Client: The site features an arginine that faces a cluster of acidic side chains on my 72-residue minibinder. The target is a Cro/CI family transcriptional regulator from Planctomycetia, possibly just one domain of it.

Target: MTADLNQQLGATIRQNRVLLGLSQEALGKRIGVTFQQIQKYEKGKNQVSLTTLVRLAEAFETTVGELVESALGKEKPESGGLSNRQMLELQKRLAKLKPHQLRGIKLLVHNLVDETD

Starting binder: SKREEILRVAEEYGFNLLVAALIGALVLGSEEALKEFEEEIKERVKNGEIKGYDEEDVEVAFNIARMVRKAL

Computed backbone of the complex, before any changes:
Amino acid sequence: MTADLNQQLGATIRQNRVLLGLSQEALGKRIGVTFQQIQKYEKGKNQVSLTTLVRLAEAFETTVGELVESALGKEKPESGGLSNRQMLELQKRLAKLKPHQLRGIKLLVHNLVDETD
Amino acid sequence: SKREEILRVAEEYGFNLLVAALIGALVLGSEEALKEFEEEIKERVKNGEIKGYDEEDVEVAFNIARMVRKAL
Repeated sequence: MTADLNQQLGATIRQNRVLLGLSQEALGKRIGVTFQQIQKYEKGKNQVSLTTLVRLAEAFETTVGELVESALGKEKPESGGLSNRQMLELQKRLAKLKPHQLRGIKLLVHNLVDETD
Repeated sequence: SKREEILRVAEEYGFNLLVAALIGALVLGSEEALKEFEEEIKERVKNGEIKGYDEEDVEVAFNIARMVRKAL
């Protein structure tokens, strides 16, 4: 069964962008297109040129081949929303939180799980 | 509220939507509470209170958060 490759690639772009914590505008600035173009790519409405694919892969710190393989669903079924590479990248980003950022998150979690709330 | 404090922390630390979803998944003790939080975030995106994202971004972020929670 063939699925719409533009839509599959668009979903992959969105997943990688959200994983990096980027807005559509921020991604557009990184790769030299408008946020409206990012919206169209993510919804599968425009084909993504090879040049744009290269810039996306660079912004996502991956390769064009890996980006396309992710879009085609060639990754394990249990990672339907995230590949093993995407999970590793998330772990790396969490590990890069600065001590004051991590302490703030830990304090928030501690205060919010207090049984008295 | 807990939800408003989660959003404030997420904005402060540069992981707006994804950080909020991760904290929600870790702090809110049930899937029902997490789903309600997700719907609140979607409504704020829809009505313009949260800019730069759309409702599908919210779904992606909360799914990522659920997968991280399962991996822990």

Consultant: That is the target's Arg14, salt-bridged to the binder's Asp54, Glu56 and Asp57. Elsewhere, binder helices 1 and 2 rest against the target's Leu108 and Leu112. All structures and binding changes here are computed, and none is confirmed by measurement.

Client: Does Y53W weaken or strengthen binding?

Consultant: It strengthens predicted binding, so it carries forward. The binder's loop residue Tyr53 lies against the target's Leu22, and tryptophan reaches Gly21 too. The larger ring probably covers more of this target loop.

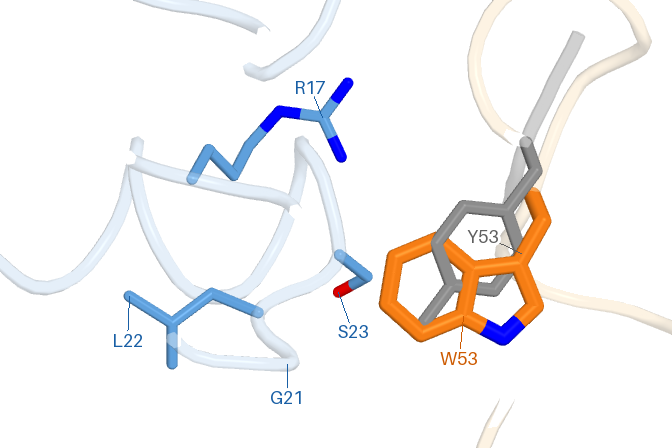
Y53W near the target's Arg17, Gly21, Leu22 and Ser23, with the old side chain gray, the new one orange and target residues blue. These views use one predicted model apiece and draw its polar contacts as dashes; the text follows the consensus of the predictions, so the two can differ.

Client: Claim: adding N16D gives a better binder than the best design so far. Agree or disagree?

Consultant: Agree, it is predicted to bind better, and it stays. The binder's loop residue Asn16 has no stable partner, whereas aspartate forms a salt bridge with the target's Arg93, the likely source of the gain. The binder's neighbouring Gly14 and Phe15 also pick up the target's Gln101.

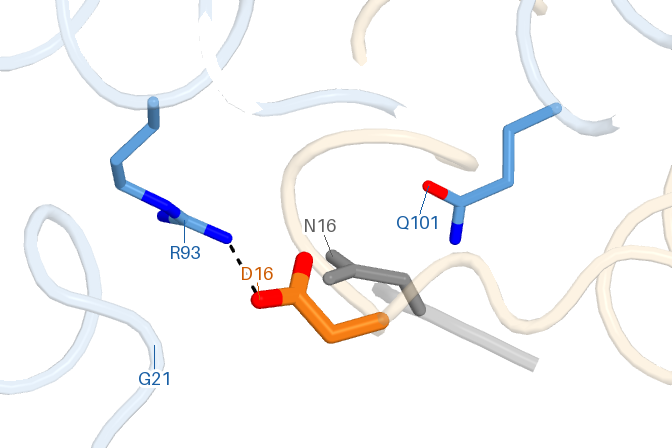
N16D with the target's Gly21, Arg93 and Gln101.

Client: Does the L18T variant retain less affinity?

Consultant: No, it holds more in the model, and joins the design. In binder helix 2, Leu18 leans on the target's Leu19. Threonine instead hydrogen-bonds to the backbone of the target's Val18, suggesting that a small polar side chain suits this spot better than a greasy one.

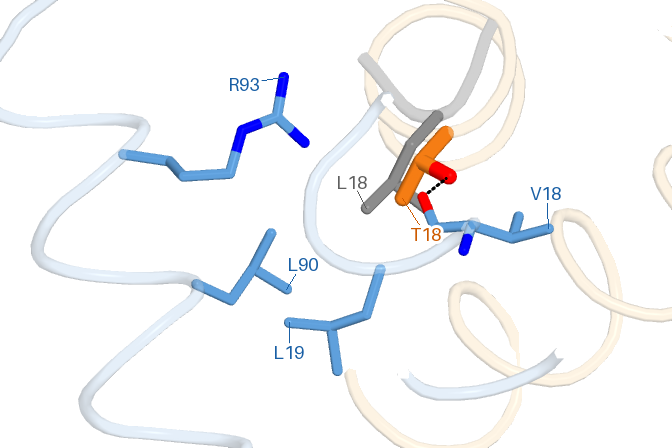
L18T with the target's Val18, Leu19, Leu90 and Arg93.

Client: How does M67D alter recognition of the target?

Consultant: Predicted recognition is essentially unchanged, so Met67 remains. From binder helix 4, it lies along the target's Gly80, Gly81 and Leu82. The shorter aspartate gives up only Gly81, so this loop seems not to need a long hydrophobic partner.

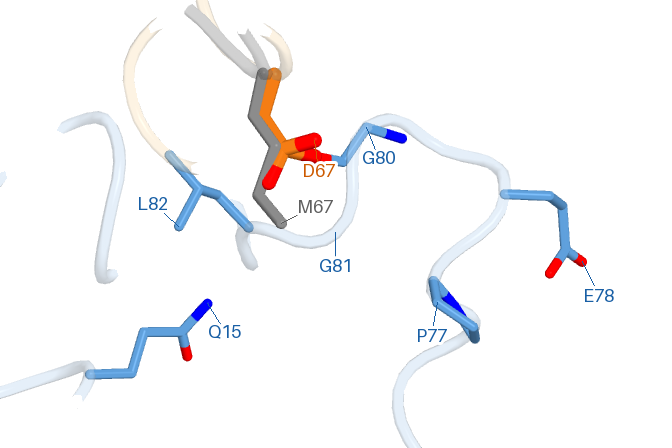
M67D beside the target's Gln15 and loop residues including Gly80, Gly81 and Leu82.

Client: Should V9L, D16L and E56F together keep, gain or lose binding?

Consultant: They are expected to lose a great deal, and are dropped. In binder helix 1, Val9 grazes the target's Gly104 and Leu108, while leucine finds no lasting contact. Binder Leu16 forfeits the salt bridge to the target's Arg93, and Phe56 still touches the target's Arg14 but cannot pair with its charge. Lost charge pairing is a plausible cause, though this step cannot single out a mutation.

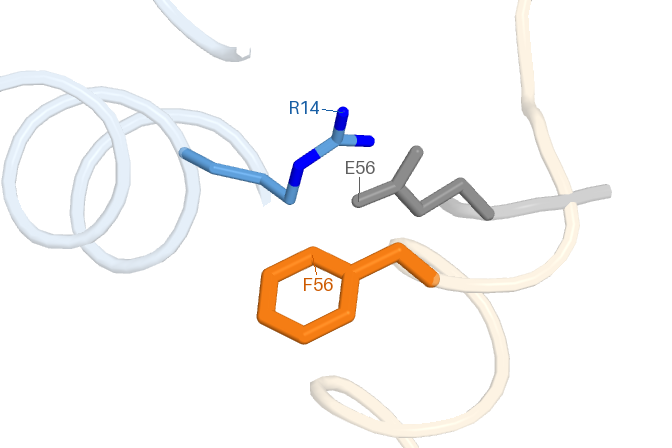
E56F beside the target's Arg14.

Client: Classify V27L as affinity-enhancing, affinity-reducing or neutral.

Consultant: Neutral, by prediction, so it is set aside. Val27, in binder helix 2, has no regular partner in the best design so far. Leucine reaches the target's Lys106, but the binder's Trp53 loses the target's Ser23.

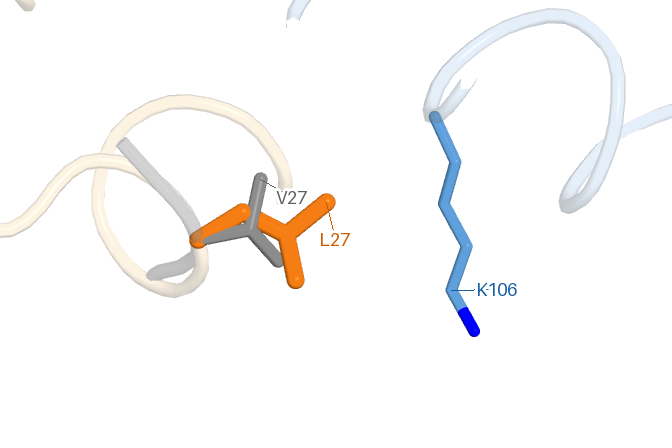
V27L near the target's Lys106, with the old binder laid onto the new pose.

Client: Do E5D, V27I and V60K together weaken or strengthen binding?

Consultant: They weaken it in the model, and none is kept. Shortening Glu5 in binder helix 1 removes its hydrogen bond to the target's Asn111, while Ile27 gains the target's Lys106 and Val109. In helix 4, Lys60 keeps valine's contacts with the target's Gln15 and Val18 but loses Arg14. A positive charge near that arginine may be unwelcome, but the effects cannot be separated.

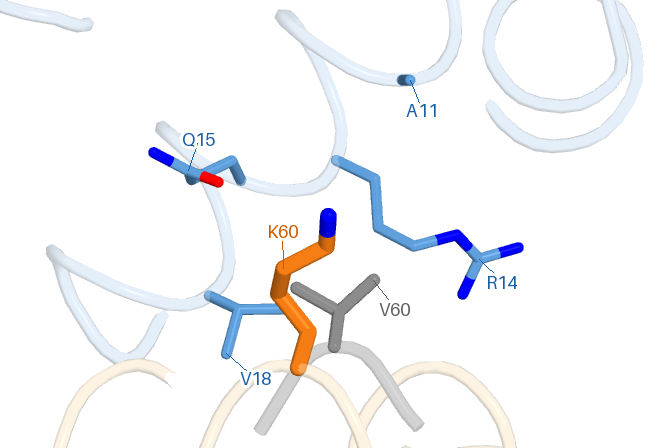
V60K with the target's Ala11, Arg14, Gln15 and Val18.

Client: Claim: D57G improves on the best design so far. Agree or disagree?

Consultant: Disagree; it is predicted to bind far worse, so Asp57 stays. This helix 4 residue bridges the target's Arg14 and Arg17 and sits against its Val18, whereas glycine only brushes them. Those salt bridges apparently outweigh any repulsion from the target's nearby Glu42. Glycine may also loosen the helix.

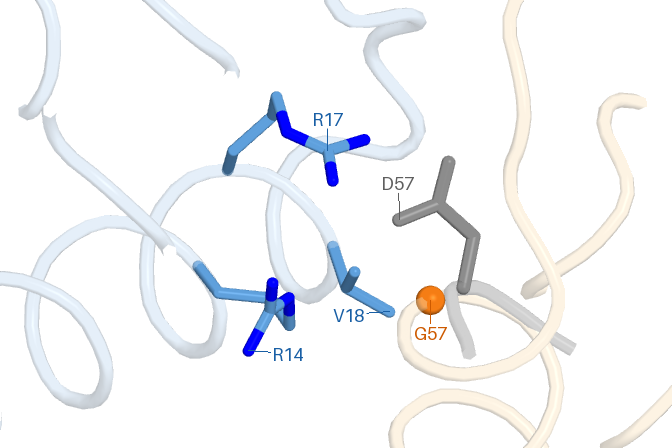
D57G with the target's Arg14, Arg17 and Val18.

Client: Does the V19E variant retain less affinity?

Consultant: No, computed affinity is about the same, and the design stands. Val19, in binder helix 2, touches the target's Arg93, and glutamate adds a salt bridge to it. With the binder's Asp16 already paired there, another acid may add little by itself.

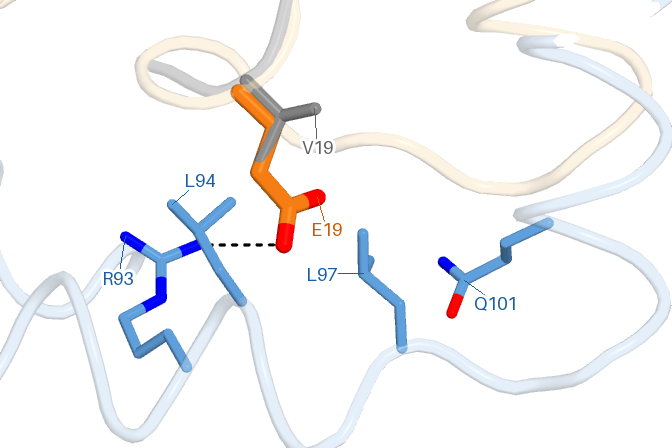
V19E with the target's Arg93, Leu94, Leu97 and Gln101.

Client: How do V27F, D57W and I64V together alter recognition?

Consultant: Predicted recognition worsens sharply, and they are discarded. No reliable binding arrangement emerges, so the new contacts are unknown. Previously, the binder's Val27 has no firm partner, Ile64 in helix 4 meets the target's Gln15 and Leu19, and Asp57 holds the arginine pair. Losing that aspartate could suffice, given D57G, but the other mutations may contribute.

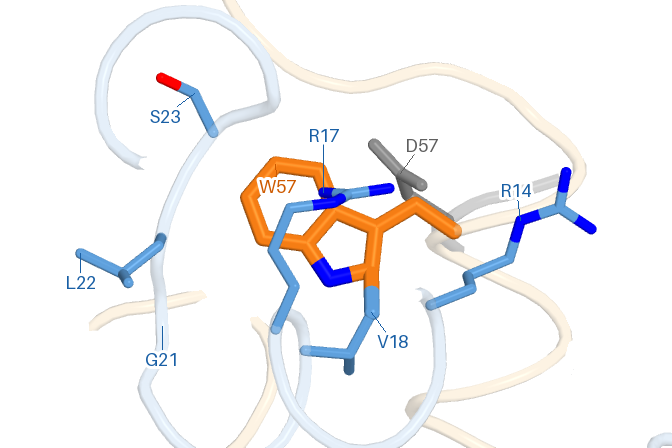
D57W with target residues including Arg14, Arg17 and Val18.

Client: Is K2Y expected to keep, gain or lose binding?

Consultant: It is likely to keep it, and is not adopted. Lys2, at the start of binder helix 1, makes no persistent contact at this stage, and tyrosine merely skims the target's Asn111. The position seems peripheral.

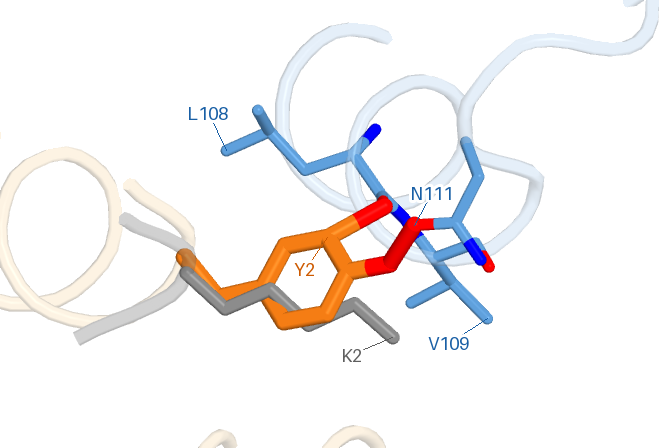
K2Y near the target's Leu108, Val109 and Asn111, with the old binder laid onto the new pose.

Client: How would you classify the effect of F15L on affinity?

Consultant: Neutral in the model, so Phe15 remains. This binder loop residue rests on the target's Ile105. Leucine preserves that contact and adds Gln101, with gains and losses elsewhere, so a ring appears unnecessary.

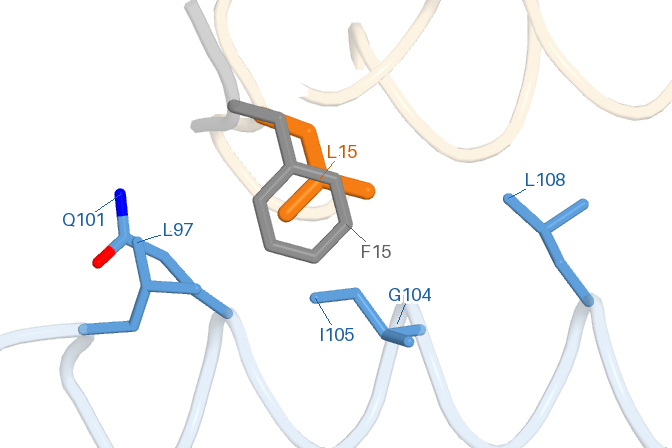
F15L with the target's Leu97, Gln101, Gly104, Ile105 and Leu108.

Client: Does Y13L weaken or strengthen binding?

Consultant: Neither; predicted binding is steady, and Tyr13 stays. From binder helix 1, it covers the target's His100, Gln101 and Gly104, with a backbone hydrogen bond to Gln101. Leucine only lightly meets Leu97 and Gln101. The contacts do not explain why this costs so little.

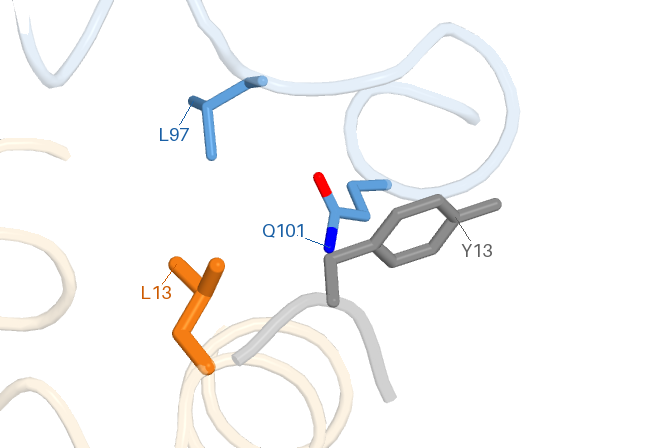
Y13L near the target's Leu97 and Gln101, with the old binder laid onto the new pose.

Client: Claim: E56M makes a better binder. Agree or disagree?

Consultant: Disagree; it is predicted to be about equal, and is left out. Methionine in binder helix 4 still lies against the target's Arg14, without glutamate's salt bridge. The binder's Asp54 and Asp57 probably supply enough charge. This also suggests that losing Glu56's charge does not alone explain the setback in the step containing E56F.

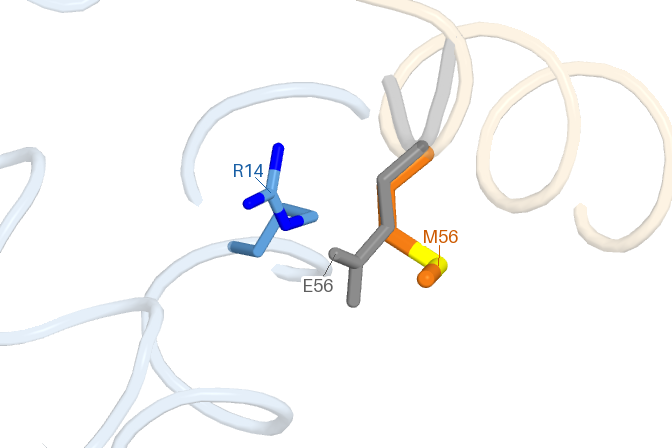
E56M beside the target's Arg14.

Client: Does a variant with Y13S, D54Q and D57L retain less affinity?

Consultant: Yes, far less by prediction, so it is rejected. The model cannot place this binder with confidence. The mutations remove the tyrosine ring beside the target's Gln101, the binder loop's Asp54 charge at Arg14, and the Asp57 charge at Arg14 and Arg17. Stripping acids from those arginines is the likeliest cause, though no mutation is isolated.

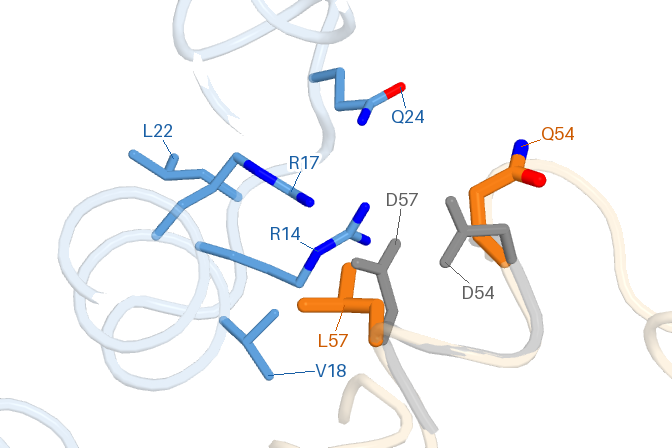
D57L and D54Q near the target's Arg14, Arg17 and Val18, with the variant laid onto the earlier design's pose.

Client: How does F15A alter recognition?

Consultant: Modelled recognition is about the same, and the design is unchanged. Alanine loses phenylalanine's contact with the target's Ile105, but the binder's Tyr13 now reaches that residue and may compensate.

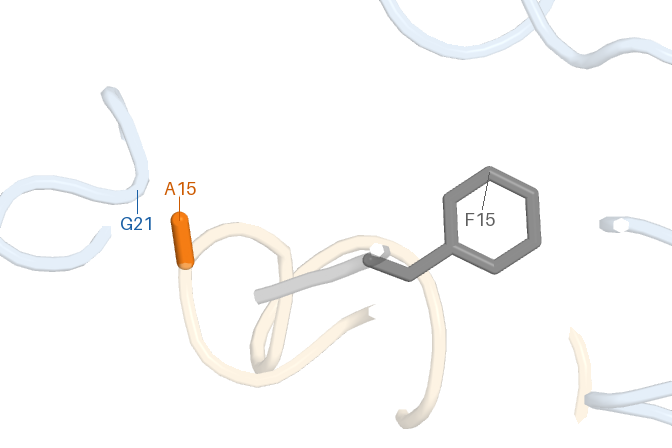
F15A with the target's Gly21, the old binder laid onto the new pose.

Client: Should V19E, V27L and M67D together keep, gain or lose binding?

Consultant: They are likely to gain binding, and all carry forward. Binder Glu19 adds its salt bridge to the target's Arg93, and Asp67 keeps only Leu82 of methionine's target contacts. Binder Leu27 now nestles against the target's Leu108, Val109 and Leu112, rather than Lys106 as it does alone. That hydrophobic fit may help, but each mutation is predicted to be neutral singly, so the credit belongs to the combination.

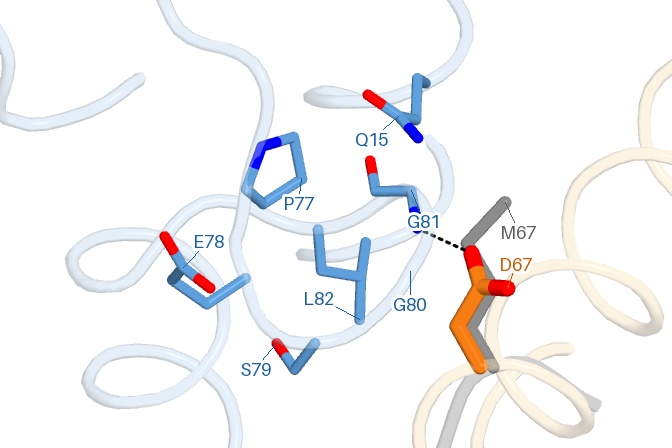
M67D beside the target's Gln15 and its loop from Pro77 to Leu82.

Client: Which design is best overall?

Consultant: The one carrying N16D, L18T, V19E, V27L, Y53W and M67D. It is predicted to bind far better than the start, with a confidently modelled interface.

Final binder: SKREEILRVAEEYGFDLTEAALIGALLLGSEEALKEFEEEIKERVKNGEIKGWDEEDVEVAFNIARDVRKAL

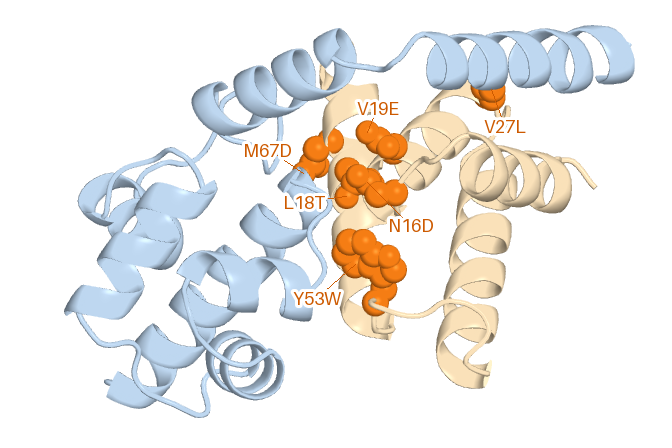
The final complex, with the target pale blue, the binder pale orange and side chains that differ from the start as orange spheres.

Client: What does this target want from a binder?

Consultant: The predictions favor acids facing its arginines: above all binder Asp57 at Arg14 and Arg17, flanked by Asp54, and Asp16 at Arg93. They also favor tryptophan at binder position 53 over the target's Gly21 and Leu22, and threonine at 18 to hydrogen-bond with the target's Val18 backbone. Leucine at 27, against the target's Leu108, Val109 and Leu112, is favored in combination with Glu19 and Asp67. Binder positions 2, 13, 15 and 56 tolerate the single mutations tried.

The predictions argue most strongly against replacing Asp57, since every variant lacking it fares far worse. A hydrophobic residue at binder position 16 or a lysine at 60 also looks risky, though that evidence comes only from combined mutations.